# A nanobody against an EFG/EF2 domain protein

An exposed leucine, on a loop just past the end of a strand, was the most distinctive residue of this site, with side chains from both CDR2 and CDR3 of the starting nanobody gathered around it. It belonged to the target, a translation elongation factor EFG/EF2 domain-containing protein from Actinomadura, possibly represented here by a single domain. No binding measurements enter this account; every structure and outcome was predicted.

Target sequence: MADLFPDAVRDVRIRYIKNIGSCGPFAIITVDFEPLPDGVTEFDFVNLIDETDLPPEFATAVAEGIRRELLGELDYEWEVPLPQAGPDALAVRVILTEARWHEVDSSEYGFRKAGGLAVRRALEQGAAGRREG

Starting nanobody, numbered sequentially rather than by an antibody scheme: QVQLQESGGGLVQAGGSLRVSCAASGRTSSISVMAWFRQAPGKEREFLAAMVGRSYPVYGDSVRGRFTISRDYAKNSVDLQLDGLRPEDTAVYYCAAGGNLNSIRRPENYKYWGQGTQVTVSS

Folding the sequences together gives this model.
């Protein structure tokens, strides 16, 4: 079996802020990725952030963005999914540890995009860690 | 599918300490969060602490610095060390477990619950 996350990848930080137009997207997240126990194949998302600090719909959007990236269910036909995308890639635990949002500029769309970017950065960080070890 | 059993409650004098334990059995491999709540008579269940994933402790504001959550992997249990106990800590202490939690602090998000263990702190 090919594990995308054979070891935990921690402190994956995404700053999805676009300076286009008057109200660009604003989503800042920090996420950990952990391997699941053997035999567990279901996607597991846990949000640590209190709802007074992050609207729950934005945490849900992060989870959906991560799920869609792992499945290769991208928004646009010109986007290229991860080579490993598919149902088997969902076997991961994701922990949302920190986030920042803006009352005007934040949206579910922005947090969903940040989630997808977090998957890609986590894979880069994991690969870099293995080369050094 | 998952059973939770609390133990370690009892009567203790103010300023004392107590350790409560929650043992999980059944199909526990998909449980990513084990948490402690308490409920005093006439009050809502209050979040105390959670162990998230492999080693991520989170604490409620009212108990930070006094209570310590830990995981015993050999026993598949999560313990809560209660230090500096006060009479207002008197409550039934409940263990809860779940996964895919959009909030770890909300009792309604947890699928599995223990029966509770009484902690009574005398003056």
């Amino acid at each position: 079996m090919a594990d995308l996350f054979p070891d935990a990848v921690r402190d994956v930080r995404i700053r999805y802020i676009k300076n286009i137009g008057s109200c660009g997207p604003f989503a800042i997240i920090t996420v950990d990725f952990e391997p699941l126990p053997d035999g567990v194949t279901e996607f597991d998302f846990v949000n640590l952030i209190d709802e007074t600090d992050l609207p729950p719909e934005f945490a849900t959007a992060v989870a959906e963005g991560i799920r869609r990236e792992l499945l290769g269910e991208l928004d646009y036909e010109w986007e290229v999914p991860l080579p490993q995308a598919g149902p088997d890639a969902l076997a991961v635990r994701v922990i949302l540890t920190e986030a920042r949002w803006h009352e005007v500029d934040s949206s579910e769309y922005g947090f969903r995009k940040a989630g997808g970017l977090a998957v890609r950065r986590a894979l880069e960080q994991g690969a870099a860690g293995r080369r050094e070890g | 599918q998952v059973q939770l059993q609390e133990s370690g409650g009892g009567l203790v004098q103010a300023g004392g300490s107590l350790r409560v334990s929650c043992a999980a059995s059944g199909r526990t491999s998909s449980i990513s969060v084990m948490a402690w709540f308490r409920q005093a008579p006439g009050k809502e269940r209050e979040f105390l602490a959670a162990m998230v994933g492999r080693s991520y402790p989170v604490y409620g504001d009212s108990v930070r610095g006094r209570f310590t959550i830990s995981r015993d992997y050999a026993k598949n249990s999560v313990d809560l060390q209660l230090d500096g106990l006060r009479p207002e800590d008197t409550a039934v202490y409940y263990c809860a477990a779940g996964g895919n939690l959009n909030s770890i602090r909300r009792p309604e998000n947890y699928k599995y619950w223990g029966q509770g263990t009484q902690v009574t702190v005398s003056s």

The leucine was target Leu48, which formed a hydrophobic patch with Val46 and Ile95. The binder's CDR3 ran along the target strand from Asp44 to Asn47 and reached the acidic loop residues Asp50 and Glu51, while CDR1 lay by target Asp44 and Arg93. A script chose the replacements, and each variant was compared with the baseline, the best design up to that point.

## CDR2 beside the target's strands

For the G53Y variant, predicted binding was worse than for the starting design. Binder Gly53, in CDR2, had only grazed target Glu34, Arg93 and Ile95. The tyrosine instead lay against target Phe43 and Arg67, with the nanobody docked differently. Glycine has no side chain, so the original arrangement probably lacked room for an aromatic ring. Gly53 stayed.

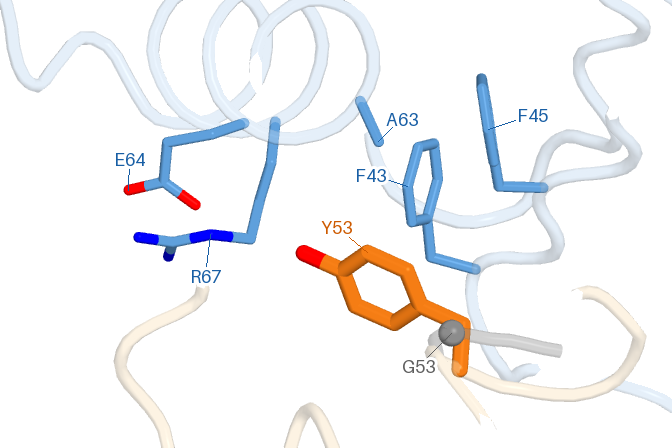
G53Y near target Phe43 and Arg67, with the old binder laid onto the new pose and the old residue in gray, the new in orange and target residues in blue. The close-ups each come from a single predicted structure, whose polar contacts are dashed; the text counts only contacts that most of the models share.

## CDR3 along the strand and acidic loop

With L101R, the binder was predicted to engage the target far less readily. Binder Leu101 had formed backbone-to-backbone hydrogen bonds with target Phe45 and Asn47, whereas the arginine variant could not be placed reliably. A charge may be hard to accommodate where two backbones pair closely and exclude water.

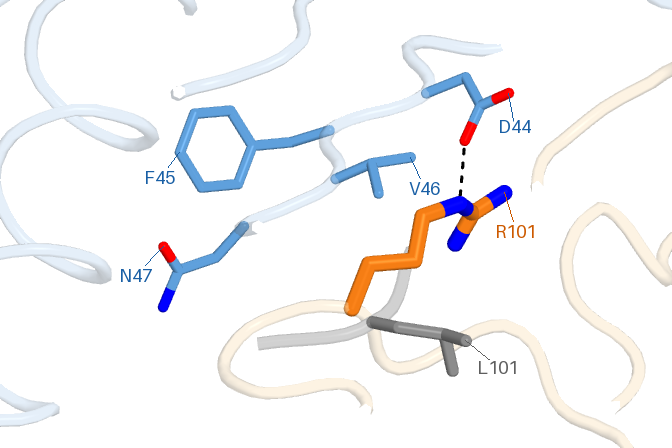
L101R beside target Asp44, Phe45, Val46 and Asn47.

Modelling placed L101M above the baseline, and it was carried forward. Binder Met101 made the same backbone hydrogen bonds to target Phe45 and Asn47, so the contacts did not explain the gain. Methionine is nonpolar like leucine but unbranched, and may have fitted more comfortably.

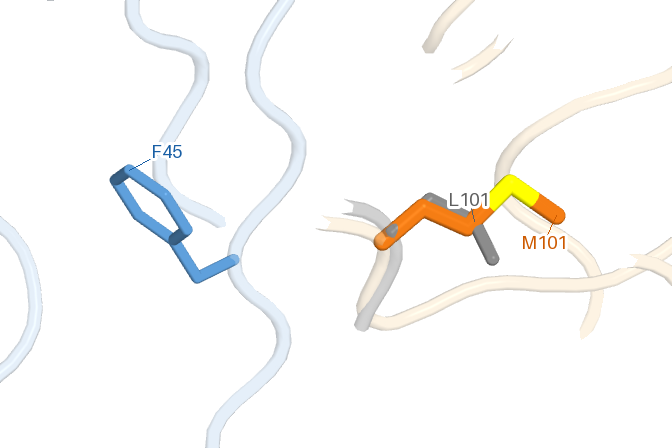
L101M beside target Phe45.

For M101L/E108S, the computed interface was much poorer, and both replacements were dropped. No dependable pose remained to show the pairing of binder residue 101 with the target strand. Binder Glu108 had made no lasting target contact. Since M101L merely restored the starting residue, losing the glutamate may have contributed, perhaps through the shape of CDR3, but E108S was not tried alone on this baseline.

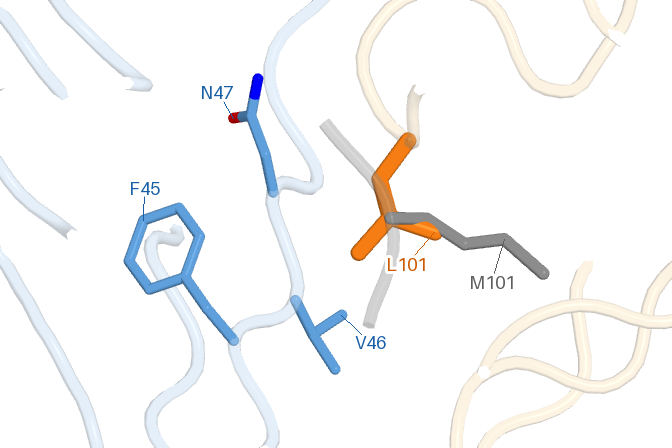
M101L beside target Phe45, Val46 and Asn47.

Carrying S103N, the binder was expected to bind more readily, and this variant became the baseline. Binder Ser103 had brushed target Asn47, while Asn103 lightly touched target Glu51. A small polar amide is plausible beside an acidic loop, although such faint contacts left the improvement unexplained.

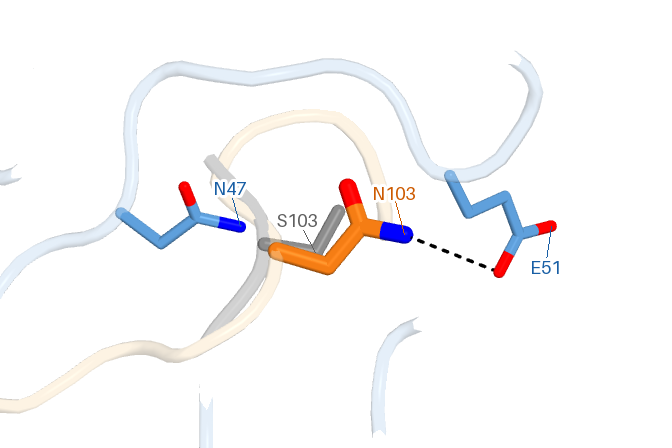
S103N with target Asn47 and Glu51.

Prediction put R105S far below the baseline. Binder Arg105 had donated a hydrogen bond to the backbone of target Leu48 and rested against target Asp50, with which it also formed a salt bridge in this baseline. The serine variant had no trustworthy pose, probably because serine offers neither the reach nor the charge of arginine.

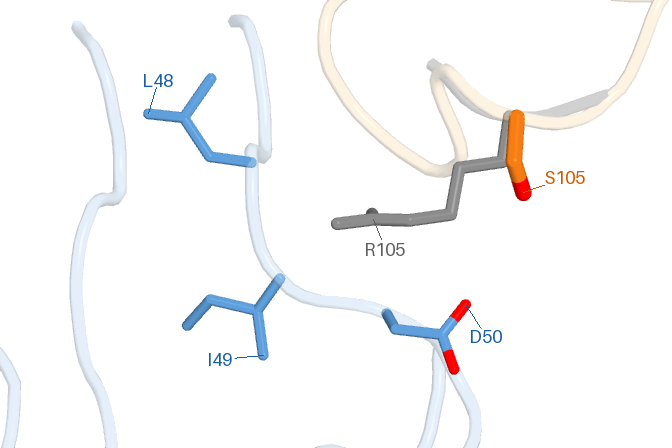
R105S, laid onto the earlier design's pose, with target Leu48, Ile49 and Asp50.

The N102D variant was modelled as binding worse. Binder Asn102 had hydrogen-bonded to target Thr60 and to the backbone of target Pro56, both in a helix. Aspartate lost those bonds, keeping only the link from its own backbone to target Asn47. The two side chains are similar in shape, but only asparagine normally donates hydrogen bonds, which suggested that the helix needed a donor. Asn102 was retained.

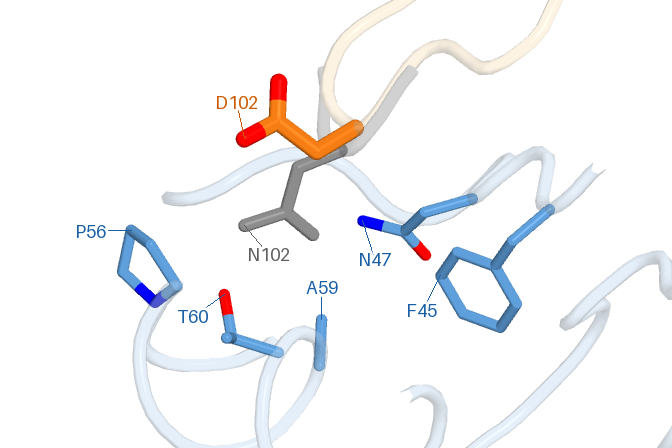
N102D with target Asn47, Pro56 and Thr60.

## CDR1 and CDR3 around the hydrophobic patch

With S32D, the binder was predicted to bind much less readily. Binder Ser32, in CDR1, had hydrogen-bonded to target Asp44 and leaned on target Arg93. The variant gave no reliable complex. Repulsion between the new carboxylate and target Asp44 was a likely cause, despite the positive arginine nearby.

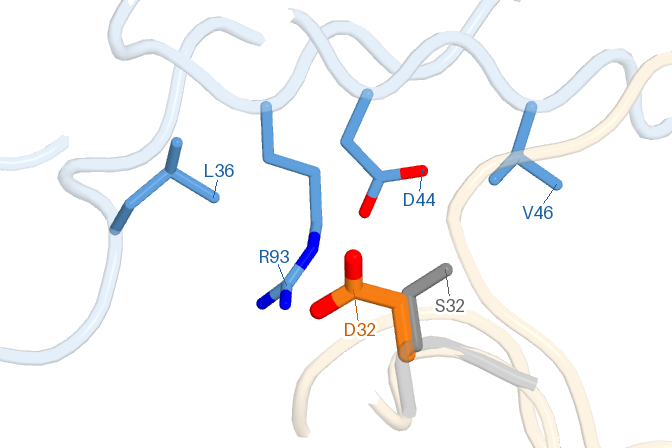
S32D, laid onto the earlier design's pose, with target Asp44, Val46 and Arg93.

The computation ranked R105H far beneath the baseline. Where binder Arg105 had engaged target Leu48 and Asp50, the histidine variant's placement was uncertain. Histidine can donate hydrogen bonds, but it is shorter and mostly uncharged at neutral pH. Together with the serine result, this pointed to a need for a long, positive donor.

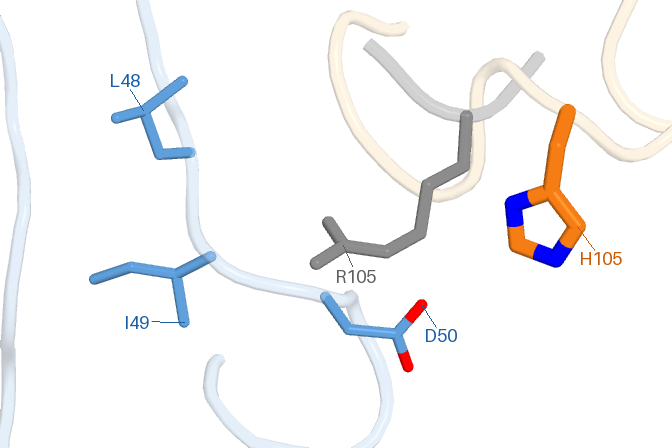
R105H beside target Leu48, Ile49 and Asp50.

For I104V, the predicted interface was far weaker. Binder Ile104 had nestled against target Leu48, whereas valine kept no consistent contact with the target. Valine is just one carbon smaller, so the large loss suggested that hydrophobic character was insufficient without the length to reach the leucine.

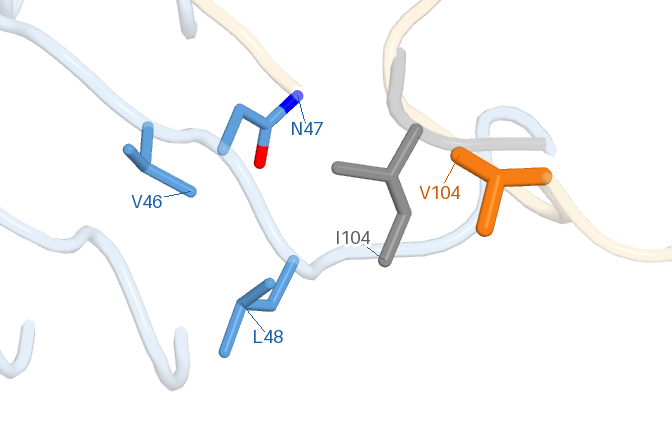
I104V beside target Val46, Asn47 and Leu48.

Bearing S32Y, the binder was expected to engage the target far less readily. Binder Ser32 had fitted between target Asp44 and Arg93, but the tyrosine variant found no convincing position. Tyrosine retains a hydroxyl, yet carries it at the far end of a bulky ring. With the aspartate result, this implied a preference for a small, uncharged donor.

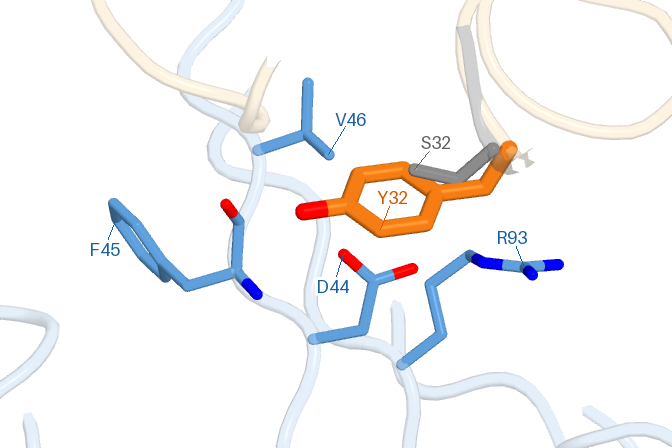
S32Y, laid onto the earlier design's pose, with target Asp44, Val46 and Arg93.

Modelling put N100T/I104L far below the baseline, with no secure pose. Binder Asn100 had hydrogen-bonded to the backbone of target Phe45 and, through its own backbone, to target Asp44, while binder Ile104 had pressed on target Leu48. Threonine is shorter than asparagine, and leucine branches differently from isoleucine. Either could have spoiled the fit, and their effects could not be separated. The baseline still carried only L101M/S103N.

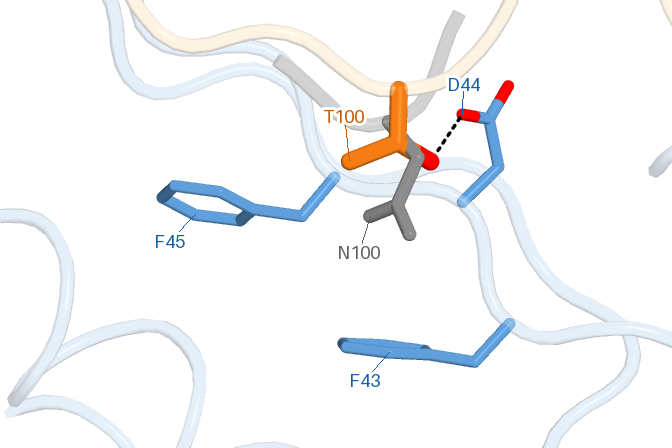
N100T beside target Phe43, Asp44 and Phe45.

## The polar rim of the site

For I31V, predicted binding was about the same, and the baseline kept isoleucine. Binder residue 31, in CDR1, only skimmed target Arg93 before and after. The same shortening had been costly at binder position 104, but here there was apparently little packing to lose.

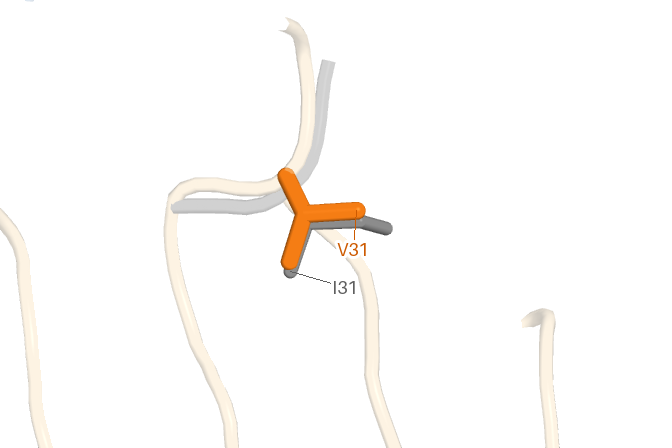
I31V, with no target residue close enough to be drawn.

With R54E/Y56R, the binder was predicted to bind more readily, and both CDR2 replacements entered the baseline. Binder Arg54 had made only glancing contact with target Arg10 and Glu34. Glu54 formed a salt bridge with Arg10, lay against Glu34 and hydrogen-bonded to it through the binder backbone, although this brought like charges close together.

Binder Tyr56 had hydrogen-bonded to target Asp32 and rested on Asp32, Leu48, Ile95 and Thr97. Arg56 formed a salt bridge with Asp32 while still lying against Leu48 and Thr97. Elsewhere, binder Ser32 gained a hydrogen bond to target Arg93, binder Asn102 gained one to target Asn47, and binder Arg105 lost its salt bridge to target Asp50. Better charge matching probably helped, but neither replacement could be credited alone.

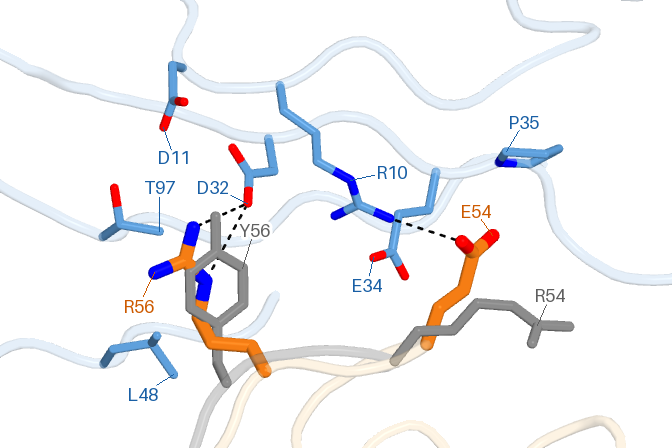
R54E/Y56R with target Arg10, Asp32, Glu34, Leu48 and Thr97.

Prediction placed I31F roughly level with the baseline, which was kept. Like isoleucine, binder Phe31 scarcely met target Arg93. Binder Arg105 regained its salt bridge with target Asp50, while binder Arg56 came close to the like charge of target Arg10. Position 31 thus appeared tolerant of both smaller and larger nonpolar side chains.

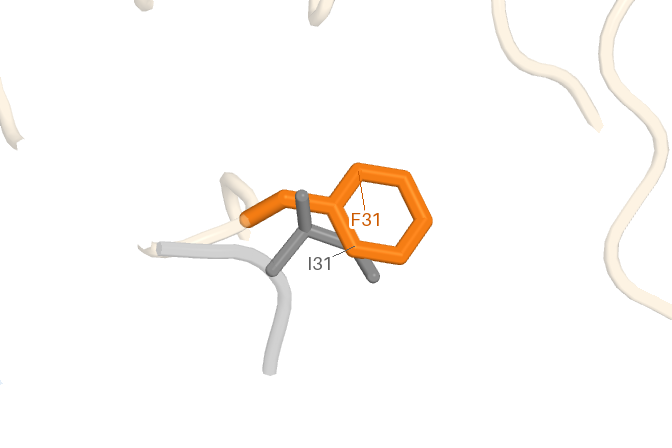
I31F, with no target residue near enough to appear.

For G99D/N103F, computed binding was worse, and neither CDR3 replacement was kept. Binder residue 99 only grazed target Asp44 in either form. Binder Asn103 had lightly touched target Asn47, Asp50 and Glu51, whereas Phe103 settled against target Glu51 and Pro56. Binder Asn102 gained packing against target Asn47 but lost its backbone hydrogen bond there. Binder Ser32 also lost its hydrogen bond to target Arg93, and binder Glu54 its packing against target Glu34. An added acid near Asp44, the bulky ring, or both may have shifted the interface.

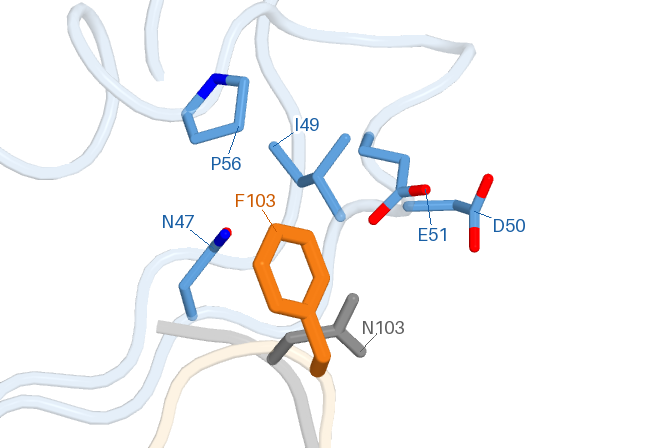
N103F with target Asn47, Asp50, Glu51 and Pro56.

## The interface as a whole

The best design carried R54E/Y56R/L101M/S103N. It was predicted to bind far better than the starting nanobody, and its interface was modelled with confidence.

Final sequence: QVQLQESGGGLVQAGGSLRVSCAASGRTSSISVMAWFRQAPGKEREFLAAMVGESRPVYGDSVRGRFTISRDYAKNSVDLQLDGLRPEDTAVYYCAAGGNMNNIRRPENYKYWGQGTQVTVSS

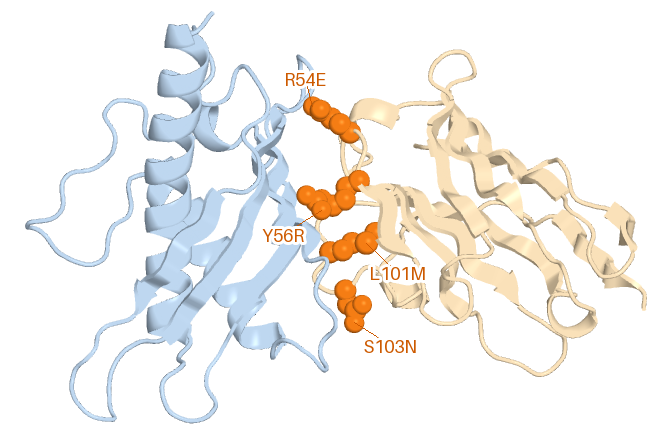
The whole final complex, with the target in pale blue, the binder in pale orange and the side chains that differ from the start as orange spheres.

The predictions favored a CDR3 held against the target strand from Asp44 to Asn47, with Asn100 hydrogen-bonded to it and methionine preferred over leucine at binder position 101. They favored asparagine at 102 as a donor to the target helix, asparagine over serine at 103, and an isoleucine at 104 long enough to reach target Leu48. Binder Arg105 was preferred at the acidic loop even though its salt bridge came and went. Binder Arg106 paired with target Glu51, and binder Val33, Val52 and Val58 covered the hydrophobic patch, but these positions were never varied.

In the other loops, the predictions favored a small, neutral donor at binder position 32, glycine at 53, and Glu54 together with Arg56 opposite target Arg10 and Asp32. Position 31 mattered little among the residues tried. The changes they weighed against were aromatic bulk at binder positions 32 and 53, an acid at 32 or 102, arginine at 101, and shorter side chains at 104 and 105.